Engineer: The target is ribonuclease E/G from Gammaproteobacteria.

Target sequence: AFVGHRNLDDTIFNTNIEATQAIARQLRLRNLGGIIIIDFIDMNNEDHRRRVLHSLEQALSKDRVKTSVNGFSALGLVEMTRKRTRESIEHVLCNECSTCHGR

Starting minibinder: HKSRIRIIVIDADDDDEFEEAVESLKERAESAKRSGDGGKSLLRLILRALKLLAERTGSEDVKEAARETIEKIRKILQ

Predicted complex (target, then binder):
């Protein structure tokens, strides 16, 4: 069904919510740690931002490894840390979430 | 306008690993510069990553490398 521009904000919000779950899962599956910086799709609604942050915190709470979320910075970026439990060969990973492009 | 979610993970704990991370971020910044408008949001993310690295490293050489790259990125973004 068609979704109008009012619902574009809701679509962005839902995409970001799904991303919080995918991010938390990928951090666990790939055992990634250190400093993590997330650039979500821009949201105009403050309630949406709070709920996305809460969703990320909830998804990370299931992680056995210590995590800490700093929330949205003044630049709109979410900064967090996850304790490293192994050495890695690659020290910088830069990925794009393809949820909105991959459906 | 932005339709993608981007993530940088800096998987590093010591000064040698921090040095390698700065070099990798530098390479990614050069690539993002060539990508035009789409590259600016990535450059902003890289800038923040470099600032955090500079704060955490104990190596003055790594701090200097990060700061030099930060300054280059700032000029691109102005």

All structures and binding outcomes here are computed, not measured.

Say what the binder mutations Arg28Met/Arg56Tyr do to the interaction.

Analyst: Nothing notable; it is predicted to hold. Met28, in the first helix, keeps arginine's contact with target Cys94 and adds Val92. Tyr56, in the second helix, stays against target Ile35 and reaches Thr81. The extra contact brings no evident gain, so the starting design remains the current lead.

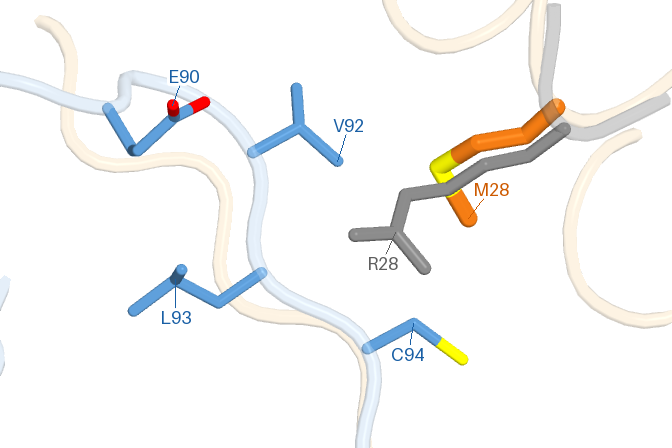
Arg28Met near target Val92 and Cys94, with the old side chain gray, the new one orange and target residues blue. Throughout, dashed lines are the polar contacts of just the one model drawn; some don't hold up in repeat predictions, and the text doesn't count them.

Engineer: Is the binder worse after Ile7Val/Ser24Gln?

Analyst: No, it is predicted to bind better. Val7, in the binder's strand, loses target Ile36 but keeps Ile23, Ile38 and the backbone hydrogen bond to Asn95. In the first helix, serine only rested against target Val92, whereas the longer Gln24 hydrogen-bonds to the backbone of His91 and Val92. That may explain the gain, though neither mutation appears alone. Both enter the current lead.

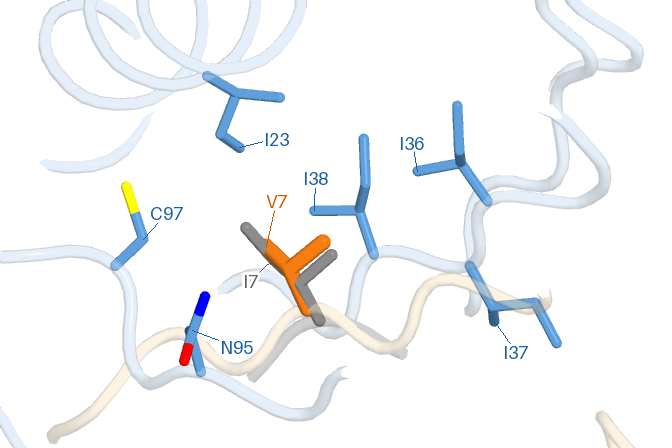
Ile7Val with target Ile23, Ile36, Ile38 and Asn95.

Engineer: If Ser3Asn/Asp13Glu/Leu52Met were built, would it beat the current lead?

Analyst: Probably not; it is predicted to fall short. Position 3 only grazes target Ile41 either way. In the loop after the strand, Glu13 trades aspartate's salt bridge with target Arg84 for a hydrogen bond to its backbone. Met52, in the second helix, adds target Ile35 to Ile37 and Glu79, while binder Arg28 loses its bond to the target's Val92 backbone. No single cause stands out.

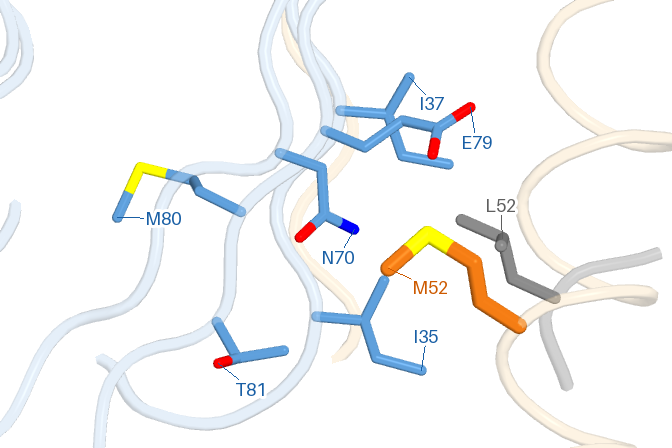
Leu52Met with target Ile35, Ile37 and Glu79.

Engineer: What's Arg6Ser/Val9His/Ile10Val likely to do to binding?

Analyst: Likely diminish it greatly. All three lie in the strand, which pairs with target backbone on both sides. Ser6 gives up the salt bridge to target Glu96, and Val10 loses side-chain contact with Ile35 and Val92. His9 puts a polar ring against hydrophobic target Leu32 and Ile36 and loses the backbone bond to Leu93. Binder Val7's bond to target Asn95 also goes, suggesting that one edge of the strand comes unzipped.

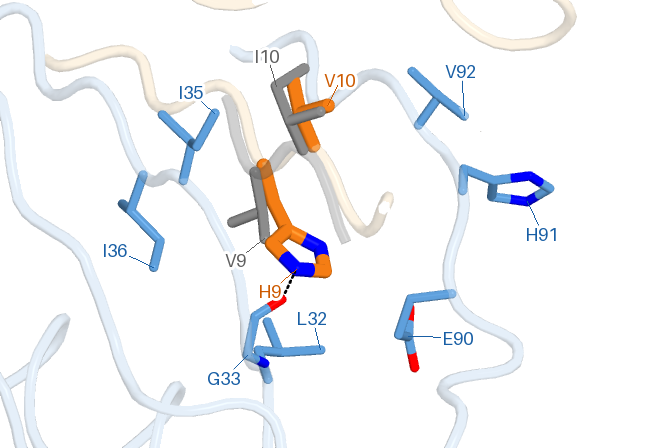
Val9His/Ile10Val with target Leu32, Ile35, Ile36 and Val92.

Engineer: Will Arg4Ser/Ile10Met/Arg44Gln let the binder engage the target more strongly?

Analyst: No, far less strongly, by prediction, and the binder cannot be placed reliably. In the current lead, loop residue Arg4 pairs with target Glu96, Ile10 touches Ile35 and Val92, and helical Arg44 brushes Leu75. Losing a charge pair or a beta-branched strand residue could matter, but there are no trustworthy new contacts to check.

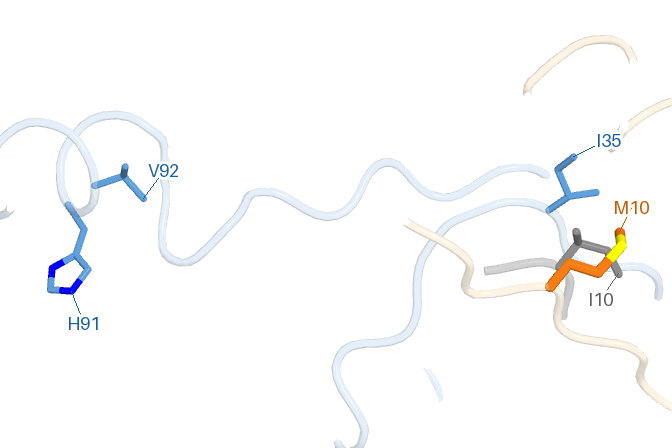
Ile10Met with target Ile35, His91 and Val92.

Engineer: With Arg6Pro/Leu45Met, is binding tightened or loosened?

Analyst: Loosened, by the look of the prediction. Pro6 keeps a backbone bond to target Asp39, but the Glu96 salt bridge goes, and proline generally suits strands poorly. Binder Lys2 also loses its hold on target Asp39 and Phe40. Met45, in the second helix, adds target Ile38 and Asp39 to leucine's Ile37 and Leu77, apparently without compensating.

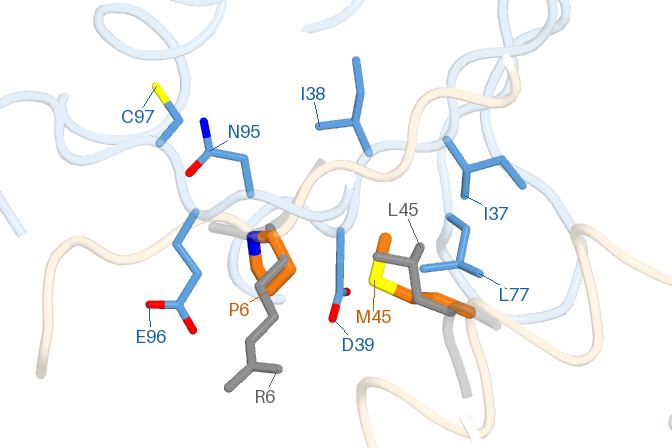
Arg6Pro/Leu45Met with target Ile37, Asp39, Leu77 and Glu96.

Engineer: Say what Asp13Glu/Ala21Tyr does to the interaction.

Analyst: It is predicted to loosen it. This time Glu13 keeps the salt bridge to target Arg84. Ala21, in the first helix, skims target His91 and Val92, while tyrosine finds no lasting contact. Binder Arg4 loses its pairing with target Glu96, so the cost may be indirect; the local contacts don't explain it.

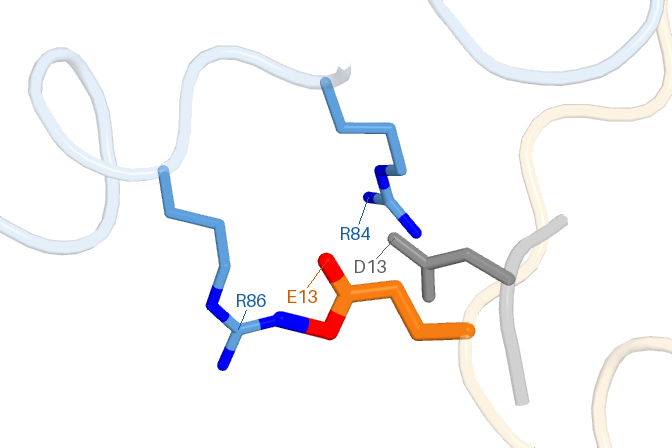
Asp13Glu near target Arg84 and Arg86, with the old binder laid onto the new pose.

Engineer: Is the binder worse after Ile10Val/Ser41Arg?

Analyst: No, the prediction is that it binds better. In the second helix, Ser41 hardly reaches target Asp39, but Arg41 forms salt bridges with Asp39 and Asp42. A long, positive side chain suits this acidic patch and plausibly drives the gain, even as binder Lys2 lets go of it in part. Val10 sheds side-chain contacts but keeps its backbone bond to target Ile35. Both mutations join the current lead.

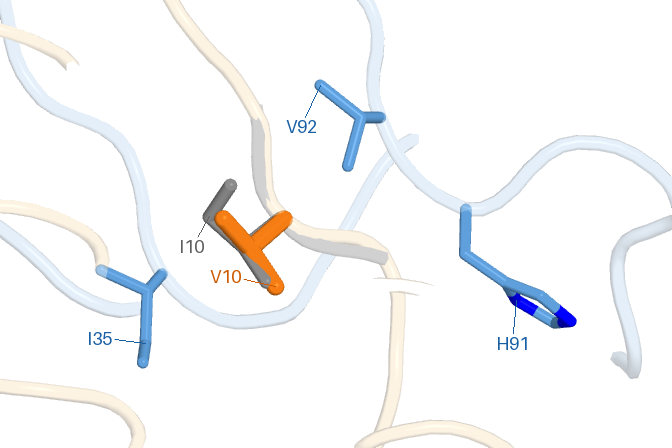
Ile10Val with target Ile35, His91 and Val92.

Engineer: If Ile5Val/Leu52Met were built, would it beat the current lead?

Analyst: Probably not; they are predicted to be even. Val5, just before the strand, keeps isoleucine's contacts with target Phe40, Ile41 and Cys97 and adds Ala19. Met52 keeps target Ile35 and Glu79 but loses Ile37. These hydrophobic swaps seem tolerated, or they offset each other, and the current lead stays.

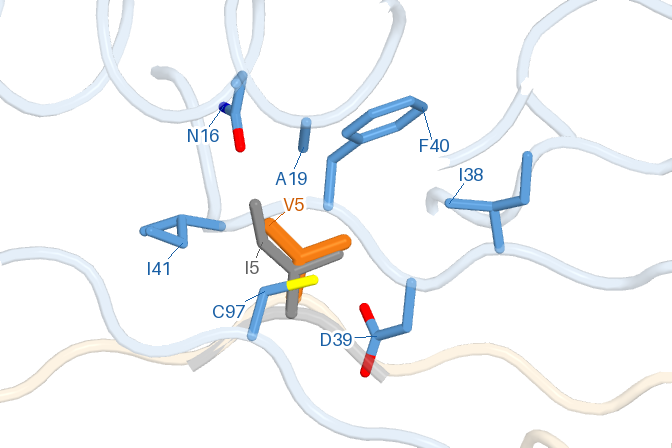
Ile5Val with target Ala19, Phe40, Ile41 and Cys97.

Engineer: What's Glu17Asn/Arg28Gln/Arg48Pro likely to do to binding?

Analyst: Likely diminish it sharply. Each mutation removes a salt bridge: binder 17 with target Arg84, 28 with Glu90, and 48 with Glu79. Asn17 and Gln28 leave the interface. Pro48 touches target Ile37, Leu77 and Glu79 but may distort the second helix. Binder Ile5 also loses its backbone bond to target Cys97, so the disruption looks widespread.

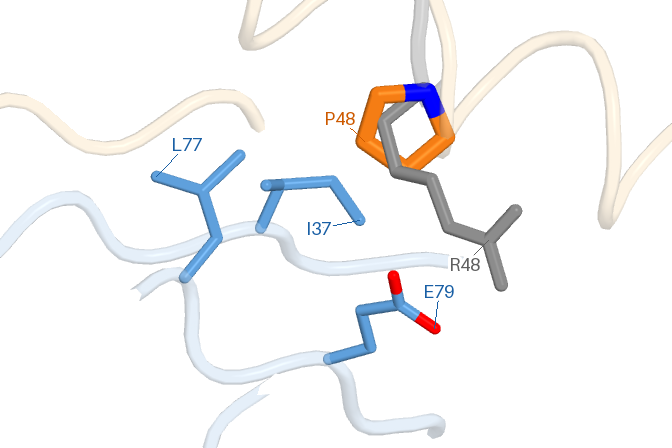
Arg48Pro with target Ile37, Leu77 and Glu79.

Engineer: Will Lys2Tyr/Arg28Met/Leu53Phe let the binder engage more strongly?

Analyst: No, it is expected to engage much less strongly, with no dependable bound structure. Lys2 now only skirts target Asp39, Phe40 and Ile41, and Leu53, in the second helix, just brushes Ile35. Methionine cannot reproduce Arg28's salt bridge to target Glu90 or its bond to the Val92 backbone. Yet Met28 appeared earlier in a neutral design, so the aromatic replacements are suspects too.

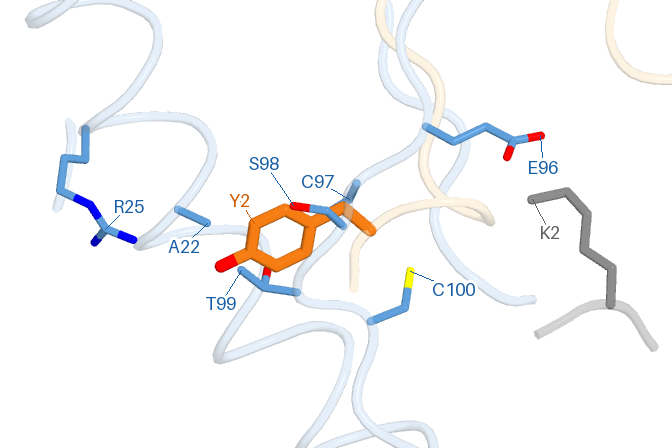
Lys2Tyr near target Arg25, Glu96 and Cys97, with the variant laid onto the earlier design's pose.

Engineer: With Ile5Arg/Val9Trp/Leu53Ile, is binding tightened or loosened?

Analyst: Greatly loosened, in the model. Arg5 touches only target Ala19, abandoning Phe40, Ile41 and the backbone bond to Cys97; a charge probably fits that hydrophobic site badly. Trp9 keeps valine's Ile36 contact and Leu93 backbone bond and spreads to target Leu27 and Leu32, but its bulk may be hard to accommodate. Ile53 loses leucine's faint touch on target Ile35.

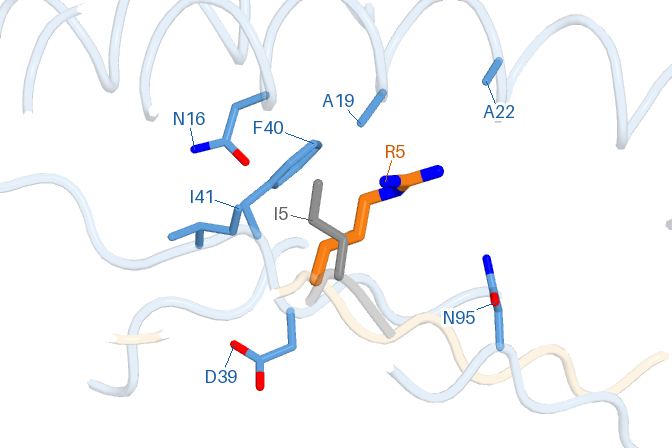
Ile5Arg with target Ala19, Phe40 and Ile41.

Engineer: Say what Leu25Phe/Leu53Lys does to the interaction.

Analyst: It is predicted to loosen it severely, leaving the binder's placement uncertain. Leu25, in the first helix, rests against target Val92, where a ring might crowd. Leu53 contributes little directly, yet every design replacing it fares very badly. It may support the binder's own fold, though other mutations always accompany it.

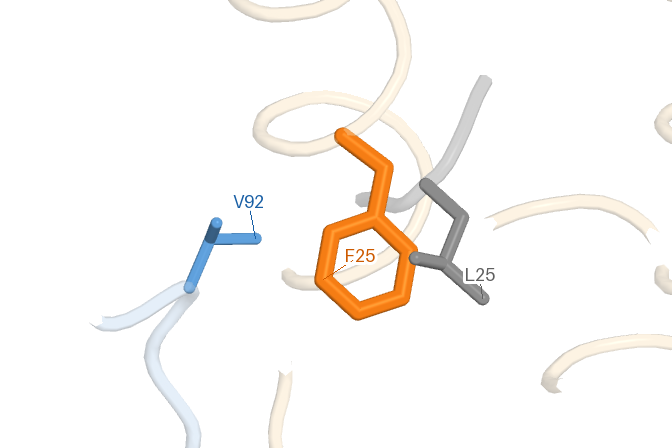
Leu25Phe beside target Val92.

Engineer: Is the binder worse after Ile8Glu/Val10Leu?

Analyst: Yes, it is predicted to bind far worse, and no convincing complex emerges. Ile8 lies against target Ile37, Val92 and Cys94, an unfavorable setting for a carboxylate. Val10 bonds to the target's Ile35 backbone, and leucine lacks the beta branching that favors a strand. Either could upset the pairing.

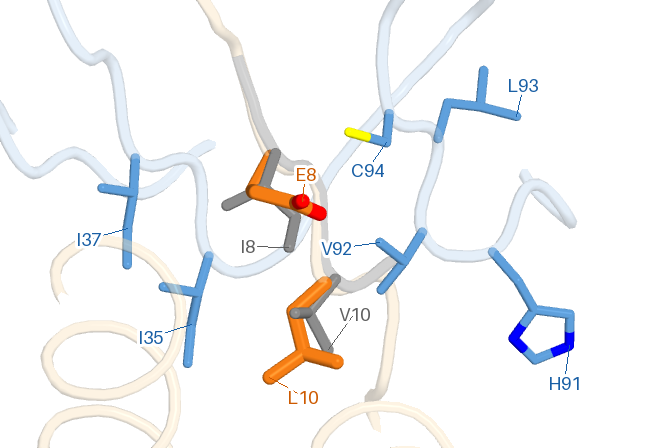
Ile8Glu/Val10Leu with target Ile35, Ile37, Val92 and Cys94.

Engineer: If Arg6Tyr/Glu20Tyr/Leu52Met were built, would it beat the current lead?

Analyst: Probably not; it is computed to fall short. Tyr6 keeps the backbone bond to target Asp39 and touches Glu96, but cannot form the salt bridge. Tyr20, in the first helix, meets target His91 as glutamate did, and Met52 again loses Ile37. Binder Ile8 also slips off target Ile37 and Val92. The missing charge pair is a plausible contributor.

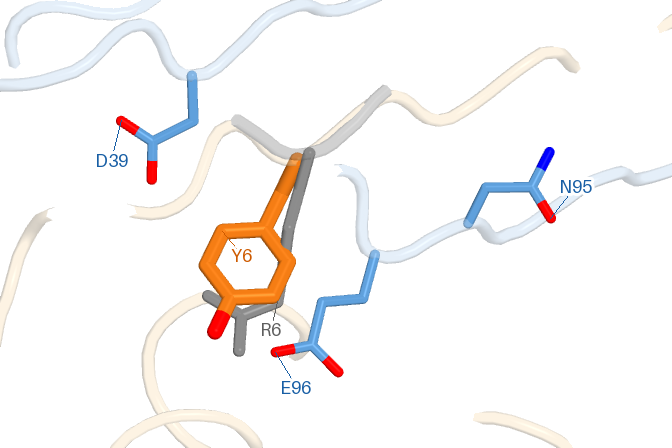
Arg6Tyr with target Asp39, Asn95 and Glu96.

Engineer: What's Ile5Val/Ile8Leu/Arg48Ser likely to do to binding?

Analyst: Likely enhance it. Val5 gains target Ala19 and loses Ile41. Leu8 keeps the backbone bond to target Ile37, though its side chain retains only Cys94. Ser48 replaces the salt bridge to target Glu79 with a hydrogen bond. Elsewhere, binder Lys2 regains target Asp42, Arg41 bonds to the Asp39 backbone, and Asp13 loses its Arg84 salt bridge. These mixed changes don't clearly explain the gain. All three mutations enter the current lead.

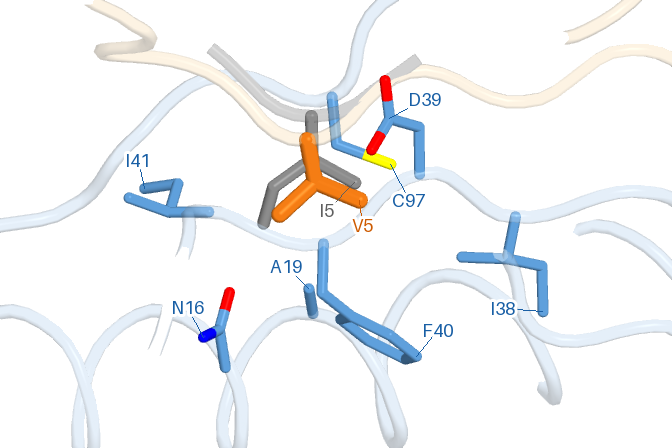
Ile5Val with target Ala19, Phe40, Ile41 and Cys97.

Engineer: Will Arg6Tyr/Asp11Asn/Ser48Lys let the binder engage more strongly?

Analyst: No, less strongly, according to the prediction. Tyr6 loses target Glu96 altogether. Asn11, just past the strand, keeps the hydrogen bond to target Ser88 and adds bonds to the Gly33 and Glu90 backbone, but forfeits the Arg84 salt bridge. Lys48 restores one with target Glu79, and binder Asp13 pairs with Arg84 again, apparently without making up the loss.

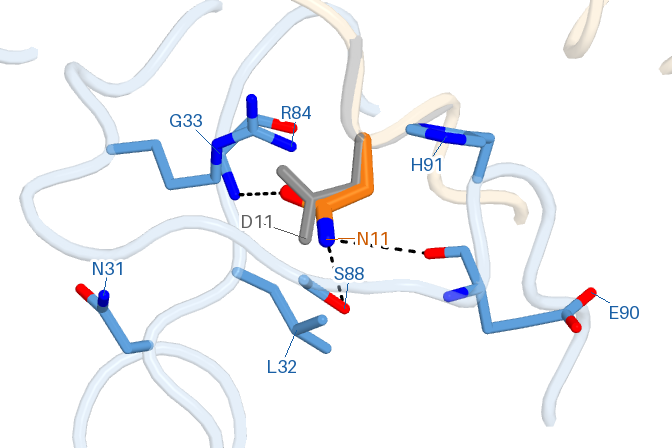
Asp11Asn with target Gly33, Arg84, Ser88 and Glu90.

Engineer: Which design is best overall, and what does this target want?

Analyst: The best carries Ile5Val/Ile7Val/Ile8Leu/Ile10Val/Ser24Gln/Ser41Arg/Arg48Ser. It is predicted to bind far better than the starting design, with a confidently modelled interface.

Final sequence: HKSRVRVLVVDADDDDEFEEAVEQLKERAESAKRSGDGGKRLLRLILSALKLLAERTGSEDVKEAARETIEKIRKILQ

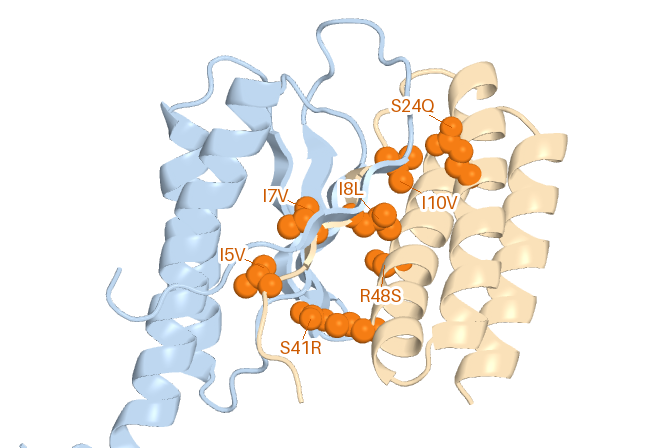
The whole final complex, with the target pale blue, the binder pale orange and side chains that differ from the start as orange spheres.

The predictions favor a binder strand that pairs with target Ile35, Ile37 and Asp39 on one side and Leu93, Asn95 and Cys97 on the other. Binder positions 5 and 7 through 10 suit modest hydrophobic side chains: valine at 5, 7, 9 and 10, and leucine at 8.

Around that strand, they favor complementary charges: binder Arg4 and Arg6 toward target Glu96, Lys2 and Arg41 at the Asp39 and Asp42 patch, and Asp11 and Glu17 toward Arg84. From the helices, Gln24 and Arg28 bond to the target's Val92 backbone, and Leu45 and Leu52 cover Ile37 and Ile35. Serine suffices at 48.

The predictions disfavor designs with a charge at 5 or 8, a ring at 9, methionine or leucine at 10, proline at 6 or 48, or any tested replacement of Arg6 or Leu53. Because mutations always come in groups, each of these preferences remains an inference.